# Nanobody variants against a DUF1844 domain-containing protein

The target was a DUF1844 domain-containing protein from the Bacteroidota/Chlorobiota group. Its site combined a helical face, rich in methionine and glutamine, with an acidic loop.

Target sequence: MSESAQNPLDSATPEQKRQFLFMMLVQQHQQIAMVGLGEEENPATNQKEKDRSSAQYAIDTLEMLEAMTEGNRTKEMGDYLTSVLSQLRLKFASTTF

Starting nanobody: EVQLVESGGGLVQPGGSLRLSCAASGFTSGYYFDSWVRQAPGKGLEWIGRIFKESLIIYNPSLKSLVTISRDNSKNTLYLQMNSLRAEDTATYYCARSNFVYFFKFDIWGQGTTVTVSS

This is the structural model for those sequences.
């Protein structure tokens, strides 16, 4: 009888779900990069700590996603990934580790 | 046990502004992230941004100039400020919570609040 709150992914098509999960994976690695760049606190320590290898790993992973999905992204997801990578590359180049 | 309830949606003219609220009740142990996510009619979900604590915010870069996320922990309430609204911003807006371990696995969703941008 009672209605429960619905997870909107439960009503998404398989294609819509895959596209959302791809965006979340990109955002996850954007966050890892931002923490490694010292732009955001590490959630486990509540401290900003630069870590070049973590930032590089996250950027490398995003570049891998870009390469492996070339020709198989929606315009919206491609624009998102490109924007994230452009931002992270600039921040990485300007960061003193 | 944790419930998220969005409010503040409605009809707005192009160029207008709205502030959406997401009131949380209940308790989440450990670290968590709160996000805004939207879904335009007939489209997939679009992540808008997330906040950790009161100020550690990451935005979808495509939307960063259009929105501002904030949080008032004394009221246990998350906010989404939207300005210069366009017809394509018509959507149902959800807040969602994830814990730190799975970053963006959203186990808790609000029911959503609908924003319609129309002349």

None of these binders was made or assayed, so all structures and outcomes are computed. Numbering is sequential along each chain and follows no antibody scheme; residues are the binder's unless marked as the target's.

At the start, the framework covered target Pro8, Phe20, Met24 and Tyr80. CDR3 lay along the target helix from Phe20 to Gln28, while CDR1 and CDR2 reached the target loop from Glu40 to Asn46. Each design was built from and compared with the best so far, called the working design.

## 1. Arg50Tyr, Ile57Asn, Phe104His

Arg50 had formed a salt bridge with target Glu40, Phe104 had covered target Met24, Gln27 and Gln28, and Ile57 had no steady partner. The design was a poorer predicted binder. It could not be placed reliably, so the missing charge is only a possible cause.

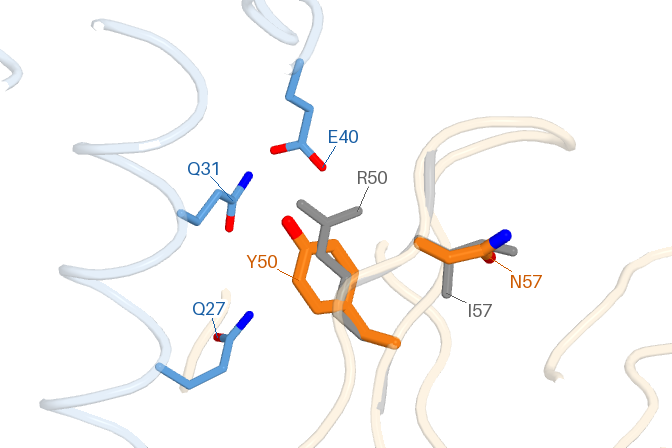
Arg50Tyr and Ile57Asn overlaid on the earlier pose, with old side chains gray, new ones orange, and target Gln27, Gln31 and Glu40 blue. These views use one predicted model apiece and draw its polar contacts as dashes; the discussion ignores those that don't recur across predictions.

## 2. Phe52Trp, Phe103Leu, Phe106Arg

Phe52 had touched target Pro43, Phe103 target Gln28, and Phe106 target Phe20 and Met24. This variant was expected to be a weaker binder. Its pose was uncertain, though a charged arginine probably suited that hydrophobic pair badly.

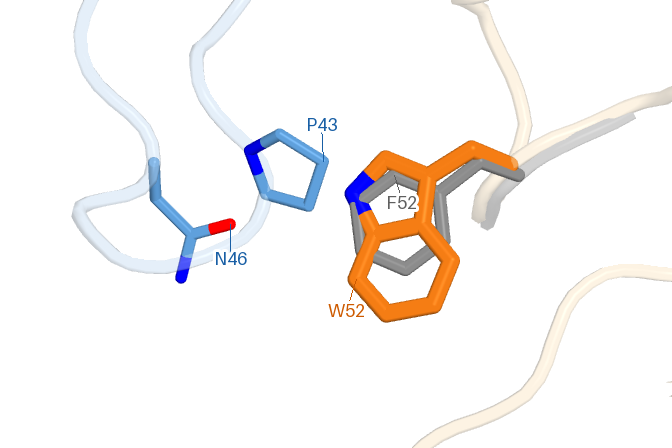
Phe52Trp overlaid on the earlier pose, near target Pro43 and Asn46.

## 3. Lys53Thr, Ile58Arg, Phe104Ser

Lys53 had hydrogen-bonded to target Asn46, Ile58 had met target Gln30, Gln31 and Glu40, and Phe104 target Met24, Gln27 and Gln28. Predicted binding was about unchanged, and the starting nanobody remained the working design.

Thr53 lost contact and Ser104 kept only target Met24. Arg58 took over the salt bridge to target Glu40 from Arg50, suggesting that either position could supply the charge.

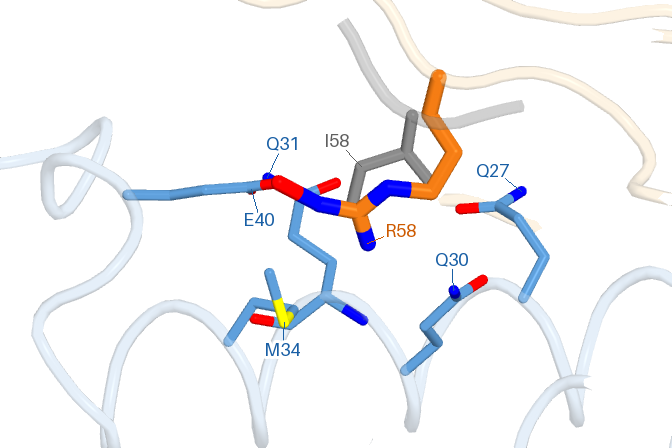
Ile58Arg beside target Gln30, Gln31 and Glu40.

## 4. Arg50His, Lys53Leu, Ile57Tyr

Arg50 had paired with target Glu40 and Lys53 with target Asn46, while Ile57 made no lasting contact. The result was a poorer predicted binder. No dependable pose emerged, but removing two positive charges beside an acidic loop may have been costly.

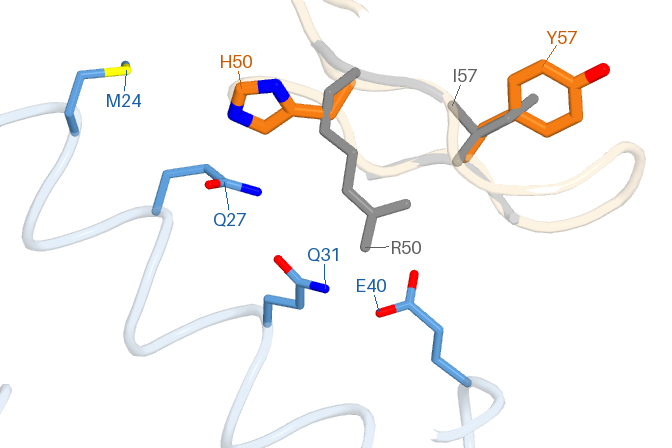
Arg50His and Ile57Tyr overlaid on the earlier pose, near target Gln27, Gln31 and Glu40.

## 5. Phe52Tyr, Phe100Asn, Phe106Tyr

Phe52 had rested on target Pro43 and Phe106 on target Phe20 and Met24; Phe100 had no steady partner. A far better predicted binder resulted, and it became the working design.

Tyr106 kept the ring's packing and added a hydrogen bond to target Gln27, whereas Tyr52 and Asn100 made no stable contact. Elsewhere, Lys43 gained a salt bridge to target Glu76, and Tyr59 a backbone hydrogen bond to target Gln30. The Tyr106 hydroxyl is a plausible contributor, but no substitution was tried alone.

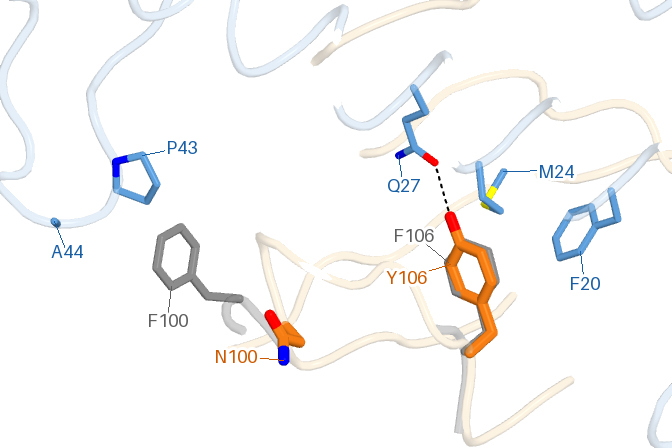
Phe106Tyr and Phe100Asn with target Phe20, Met24, Gln27 and Pro43.

## 6. Val101Gly, Phe104Trp, Tyr106Phe

Val101 had touched target Pro43, and Phe104 target Gln27, Gln28 and Gln31; Tyr106 had bonded to target Gln27. The design was expected to be a much weaker binder.

Trp104 hydrogen-bonded to target Gln28, but Gly101 lost contact and Phe106 kept only its hydrophobic packing. Those losses probably outweighed the new bond.

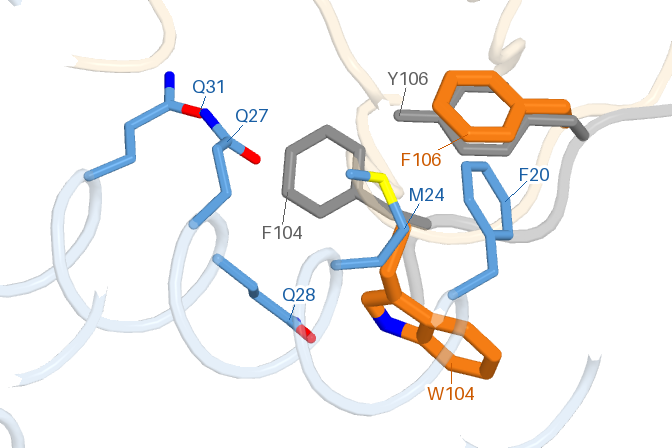
Phe104Trp and Tyr106Phe against target Phe20, Met24, Gln27 and Gln28.

## 7. Lys53Phe, Val101Ala, Lys105Asn

Lys53 had made a salt bridge to target Glu41 and a hydrogen bond to target Asn46. Val101 had touched target Pro43, and Lys105 had no regular partner. This was a far poorer predicted binder.

The nanobody adopted a different pose, with Phe53 on the patch around target Phe20, Met24 and Tyr80, and Ala101 on target Phe20. Exchanging a charged loop contact for an aromatic ring may have encouraged the move.

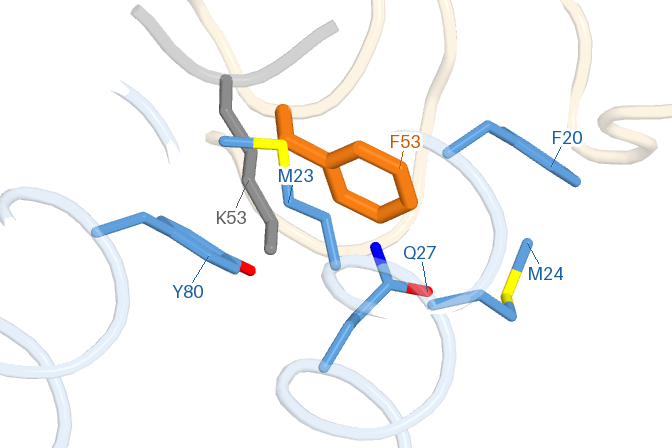
Lys53Phe near target Phe20, Met24 and Tyr80, with the old binder overlaid on the new pose.

## 8. Ile58Leu, Val101Ile, Phe104Leu

Ile58 had lain against target Gln30, Gln31 and Glu40, Val101 against target Pro43, and Phe104 against target Gln27, Gln28 and Gln31. Expected to be a stronger binder, this variant became the working design.

Leu58 kept target Gln30 and Gln31, and Leu104 only target Gln27. Ile101 added a backbone hydrogen bond to target Gln31, and Tyr102 joined it on target Pro43. Together, these hydrophobic exchanges may have seated CDR3 better.

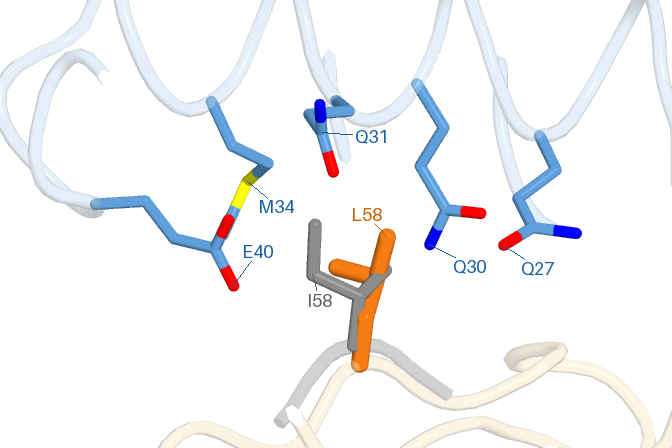
Ile58Leu beside target Gln30, Gln31 and Glu40.

## 9. Phe33Trp, Arg50Gly, Tyr59Val

Phe33 had touched target Gln31, Arg50 had bonded to target Gln31 and Glu40, and Tyr59 had a backbone hydrogen bond with target Gln30. The substitutions gave a far poorer predicted binder. Its placement was unreliable, although losing the arginine's polar contacts was a likely factor.

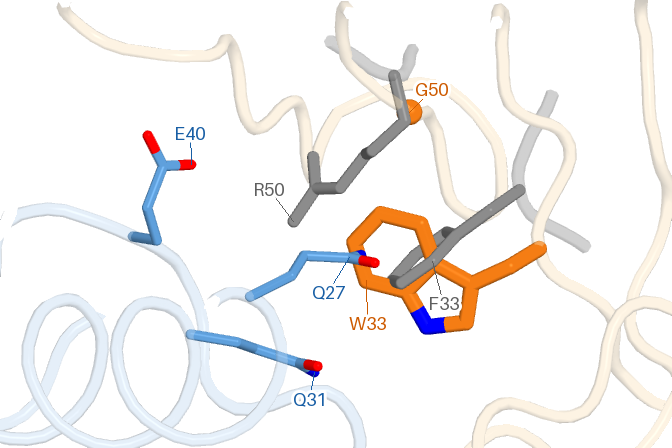
Phe33Trp and Arg50Gly with target Gln27, Gln31 and Glu40.

## 10. Tyr31Phe, Leu58Ile, Leu104Asp

Tyr31 had hydrogen-bonded to target Asn46, Leu58 had met target Gln30 and Gln31, and Leu104 target Gln27. A much weaker binder was expected from this combination.

Ile58 kept the same partners, but Phe31 and Asp104 had none. The missing hydroxyl and the charge replacing a packed leucine could both have mattered.

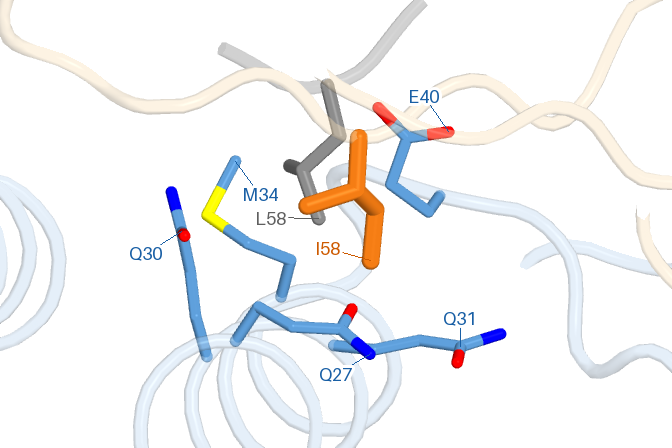
Leu58Ile near target Gln30 and Gln31.

## 11. Tyr52Phe, Leu58Phe, Leu104Thr

Tyr52 had only grazed target Pro43 and Asn46, while Leu58 had contacted target Gln30 and Gln31, and Leu104 target Gln27. The design was a far poorer predicted binder.

Phe52 settled on target Pro43, Phe58 also reached target Met34 and Glu40, and Thr104 lost contact. The pose shifted, perhaps to accommodate Phe58, and framework bonds to target Gln16, Gln19 and Glu76 disappeared.

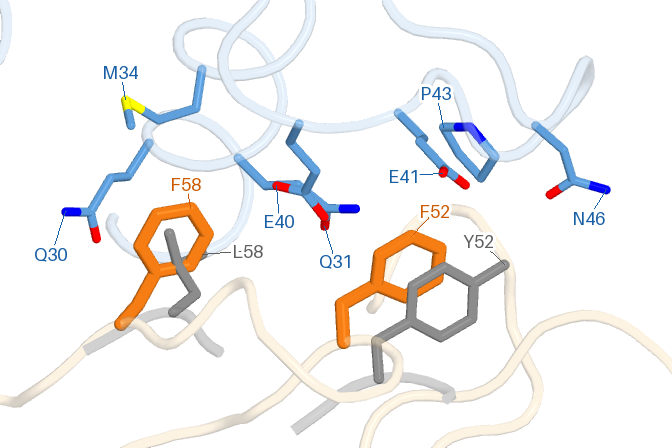
Leu58Phe and Tyr52Phe with target Gln30, Met34, Glu40 and Pro43.

## 12. Leu58Ile, Leu104Ile, Tyr106Val

The two leucines had covered target Gln27, Gln30 and Gln31, and Tyr106 had engaged target Phe20, Met24 and Gln27. This variant was expected to be a weaker binder.

Both isoleucines touched more of the target, but Val106 reached only target Phe20. Wider packing apparently could not replace the tyrosine's ring and hydroxyl.

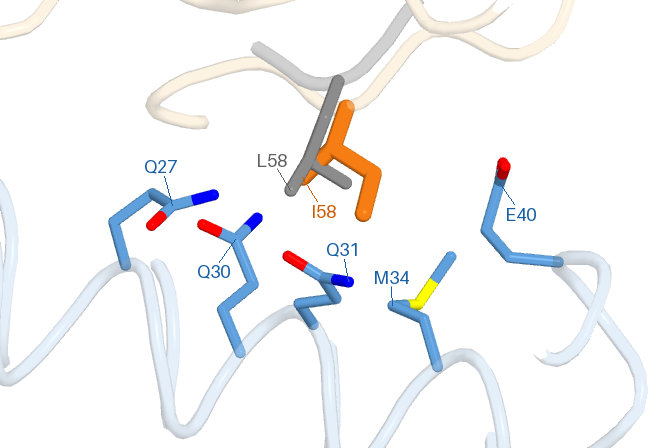
Leu58Ile among target Gln30, Gln31, Met34 and Glu40.

## 13. Ile101Thr, Phe103Ala, Tyr106Gln

Ile101 had contacted target Gln31 and Pro43, and Tyr106 target Phe20, Met24 and Gln27; Phe103 had no steady partner. The outcome was a poorer predicted binder.

Ala103 gained a backbone hydrogen bond to target Gln27, but Thr101 disengaged and Gln106 kept only target Phe20. Reduced hydrophobic packing was a likely cause.

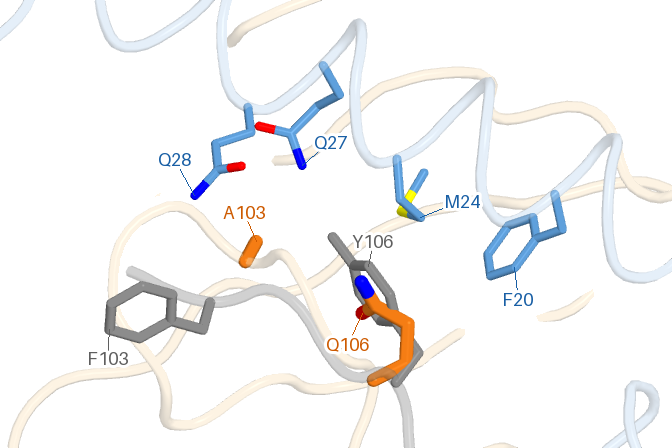
Tyr106Gln and Phe103Ala against target Phe20, Met24, Gln27 and Gln28.

## 14. Lys53Phe, Ile101Val, Tyr102Leu

Lys53 had bonded to target Glu41 and Asn46. Ile101 and Tyr102 had linked target Pro43 with target Gln31 and Gln28, respectively. Replacing them gave a far poorer predicted binder. With no trustworthy pose, a loosened hold on the target loop is only an inference.

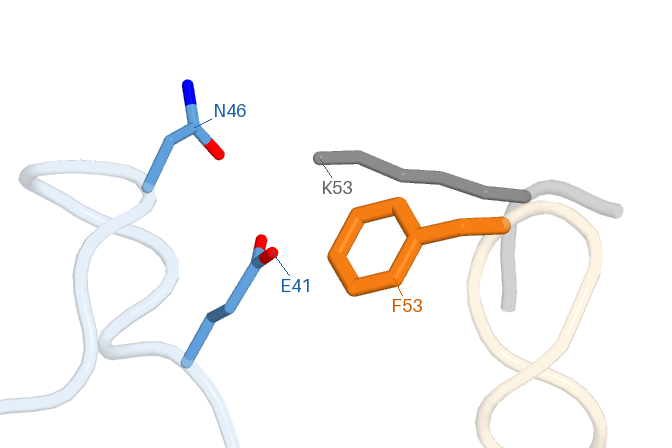
Lys53Phe overlaid on the earlier pose, near target Glu41 and Asn46.

## 15. Tyr31Leu, Arg50Lys, Ile101Ser

Tyr31 had bonded to target Asn46, Arg50 to target Gln31 and Glu40, and Ile101 had met target Gln31 and Pro43. The design was expected to be a much weaker binder.

Lys50 hydrogen-bonded to target Gln27 and Gln31 but, despite its charge, made no salt bridge. Leu31 merely brushed target Pro43 and Ser101 lost contact, so all three substitutions probably cost some grip on the loop.

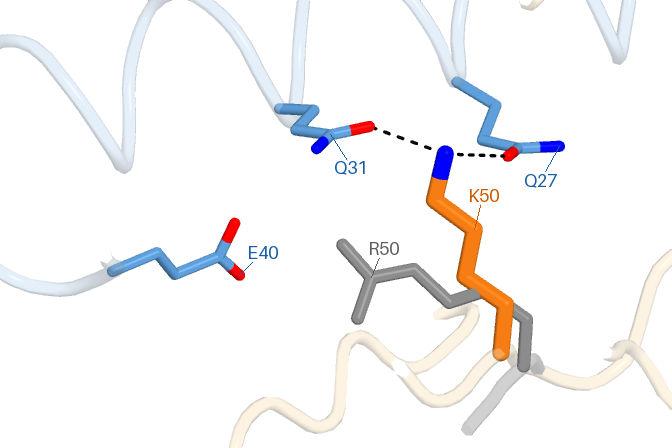
Arg50Lys with target Gln27, Gln31 and Glu40.

## 16. Ile57Arg, Leu58Tyr, Tyr102Gly

Ile57 had skimmed target Glu40, Leu58 had touched target Gln30 and Gln31, and Tyr102 had bonded to target Gln28 and Pro43. A far poorer predicted binder resulted.

Arg57 found no partner, Tyr58 lay on target Gln27, Gln31 and Glu40, and Gly102 scarcely reached target Gln28. Losing Tyr102's contacts, along with framework bonds to target Gln19 and Glu76, may explain the decline.

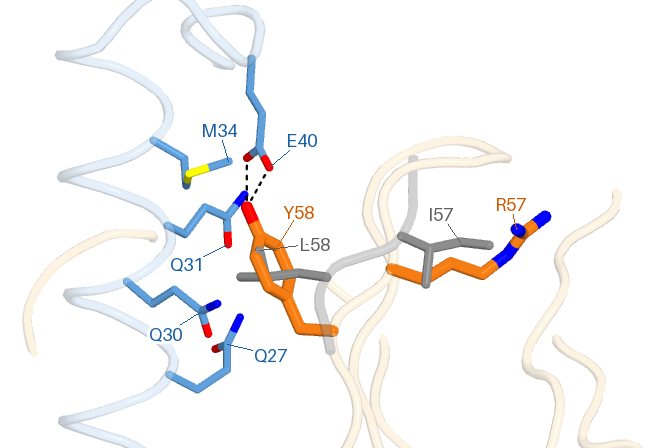
Leu58Tyr and Ile57Arg near target Gln27, Gln31 and Glu40.

## 17. Tyr31Asn, Phe33Asn, Arg50Trp

Tyr31 had engaged target Asn46, Phe33 target Gln31, and Arg50 target Gln31 and Glu40. This variant was expected to be a much weaker binder. Its position could not be resolved, but a bulky, neutral tryptophan seems an unlikely stand-in for the salt-bridging arginine.

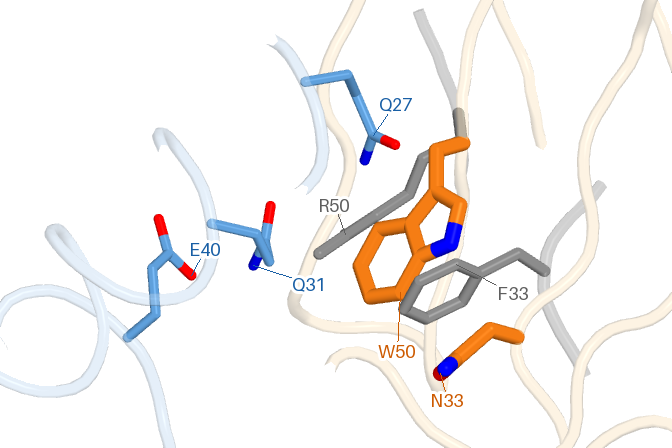
Arg50Trp and Phe33Asn with target Gln27, Gln31 and Glu40.

## 18. Phe33Asn, Arg50Asn, Leu56Ile

Phe33 had rested on target Gln31, Arg50 had bonded to target Gln31 and Glu40, and Leu56 had just reached target Glu41. The design was a far poorer predicted binder. None of the new residues made steady contact, and the asparagines were probably too short to span the gap.

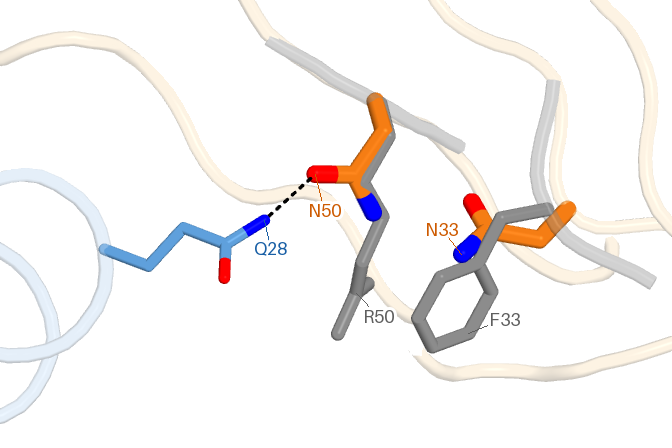
Arg50Asn and Phe33Asn with target Gln28, the old binder overlaid on the new pose.

## What the predictions favor

Design 8 was the best overall and a far better predicted binder than the start. It carried Phe52Tyr, Phe100Asn and Phe106Tyr from design 5, plus Ile58Leu, Val101Ile and Phe104Leu.

Final sequence: EVQLVESGGGLVQPGGSLRLSCAASGFTSGYYFDSWVRQAPGKGLEWIGRIYKESLILYNPSLKSLVTISRDNSKNTLYLQMNSLRAEDTATYYCARSNNIYFLKYDIWGQGTTVTVSS

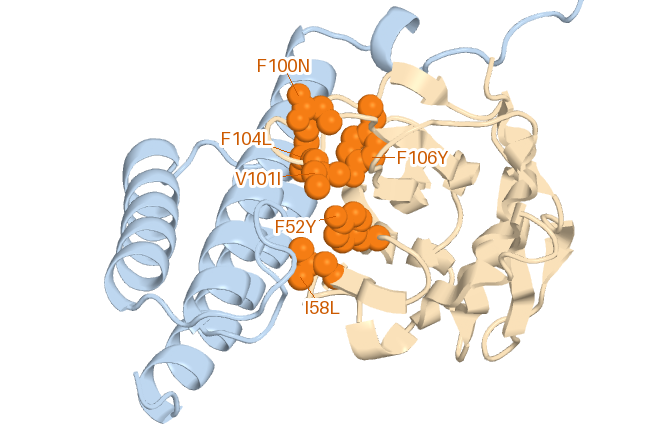
The final complex, with the target pale blue, the binder pale orange and side chains that differ from the start as orange spheres.

Because substitutions came in groups, preferences at single positions are inferences. On the helical face, the predictions favor hydrophobic cover for target Pro8, Phe20, Met24 and Tyr80, supplied here by Val37, Leu45, Trp47, Pro61 and Trp109, which were never varied. Tyrosine suits position 106, where it combined similar packing with a hydrogen bond to target Gln27. Leucine suffices at 58 and 104, and designs that touched more of the target there fared no better.

At the acidic loop, the predictions favor Arg50 for target Glu40 and Gln31, Lys53 for target Glu41 and Asn46, and Tyr31 for target Asn46. They also favor substantial side chains around target Gln31 and Pro43, as Phe33, Ile101 and Tyr102 provided.

They argue against replacing Arg50, since every design that did so, even with lysine, was a poorer predicted binder. Other choices to avoid are hydrophobic residues at 53, aromatic rings at 58, small or polar residues at 101, aspartate at 104, and loss of the ring at 102 or 106.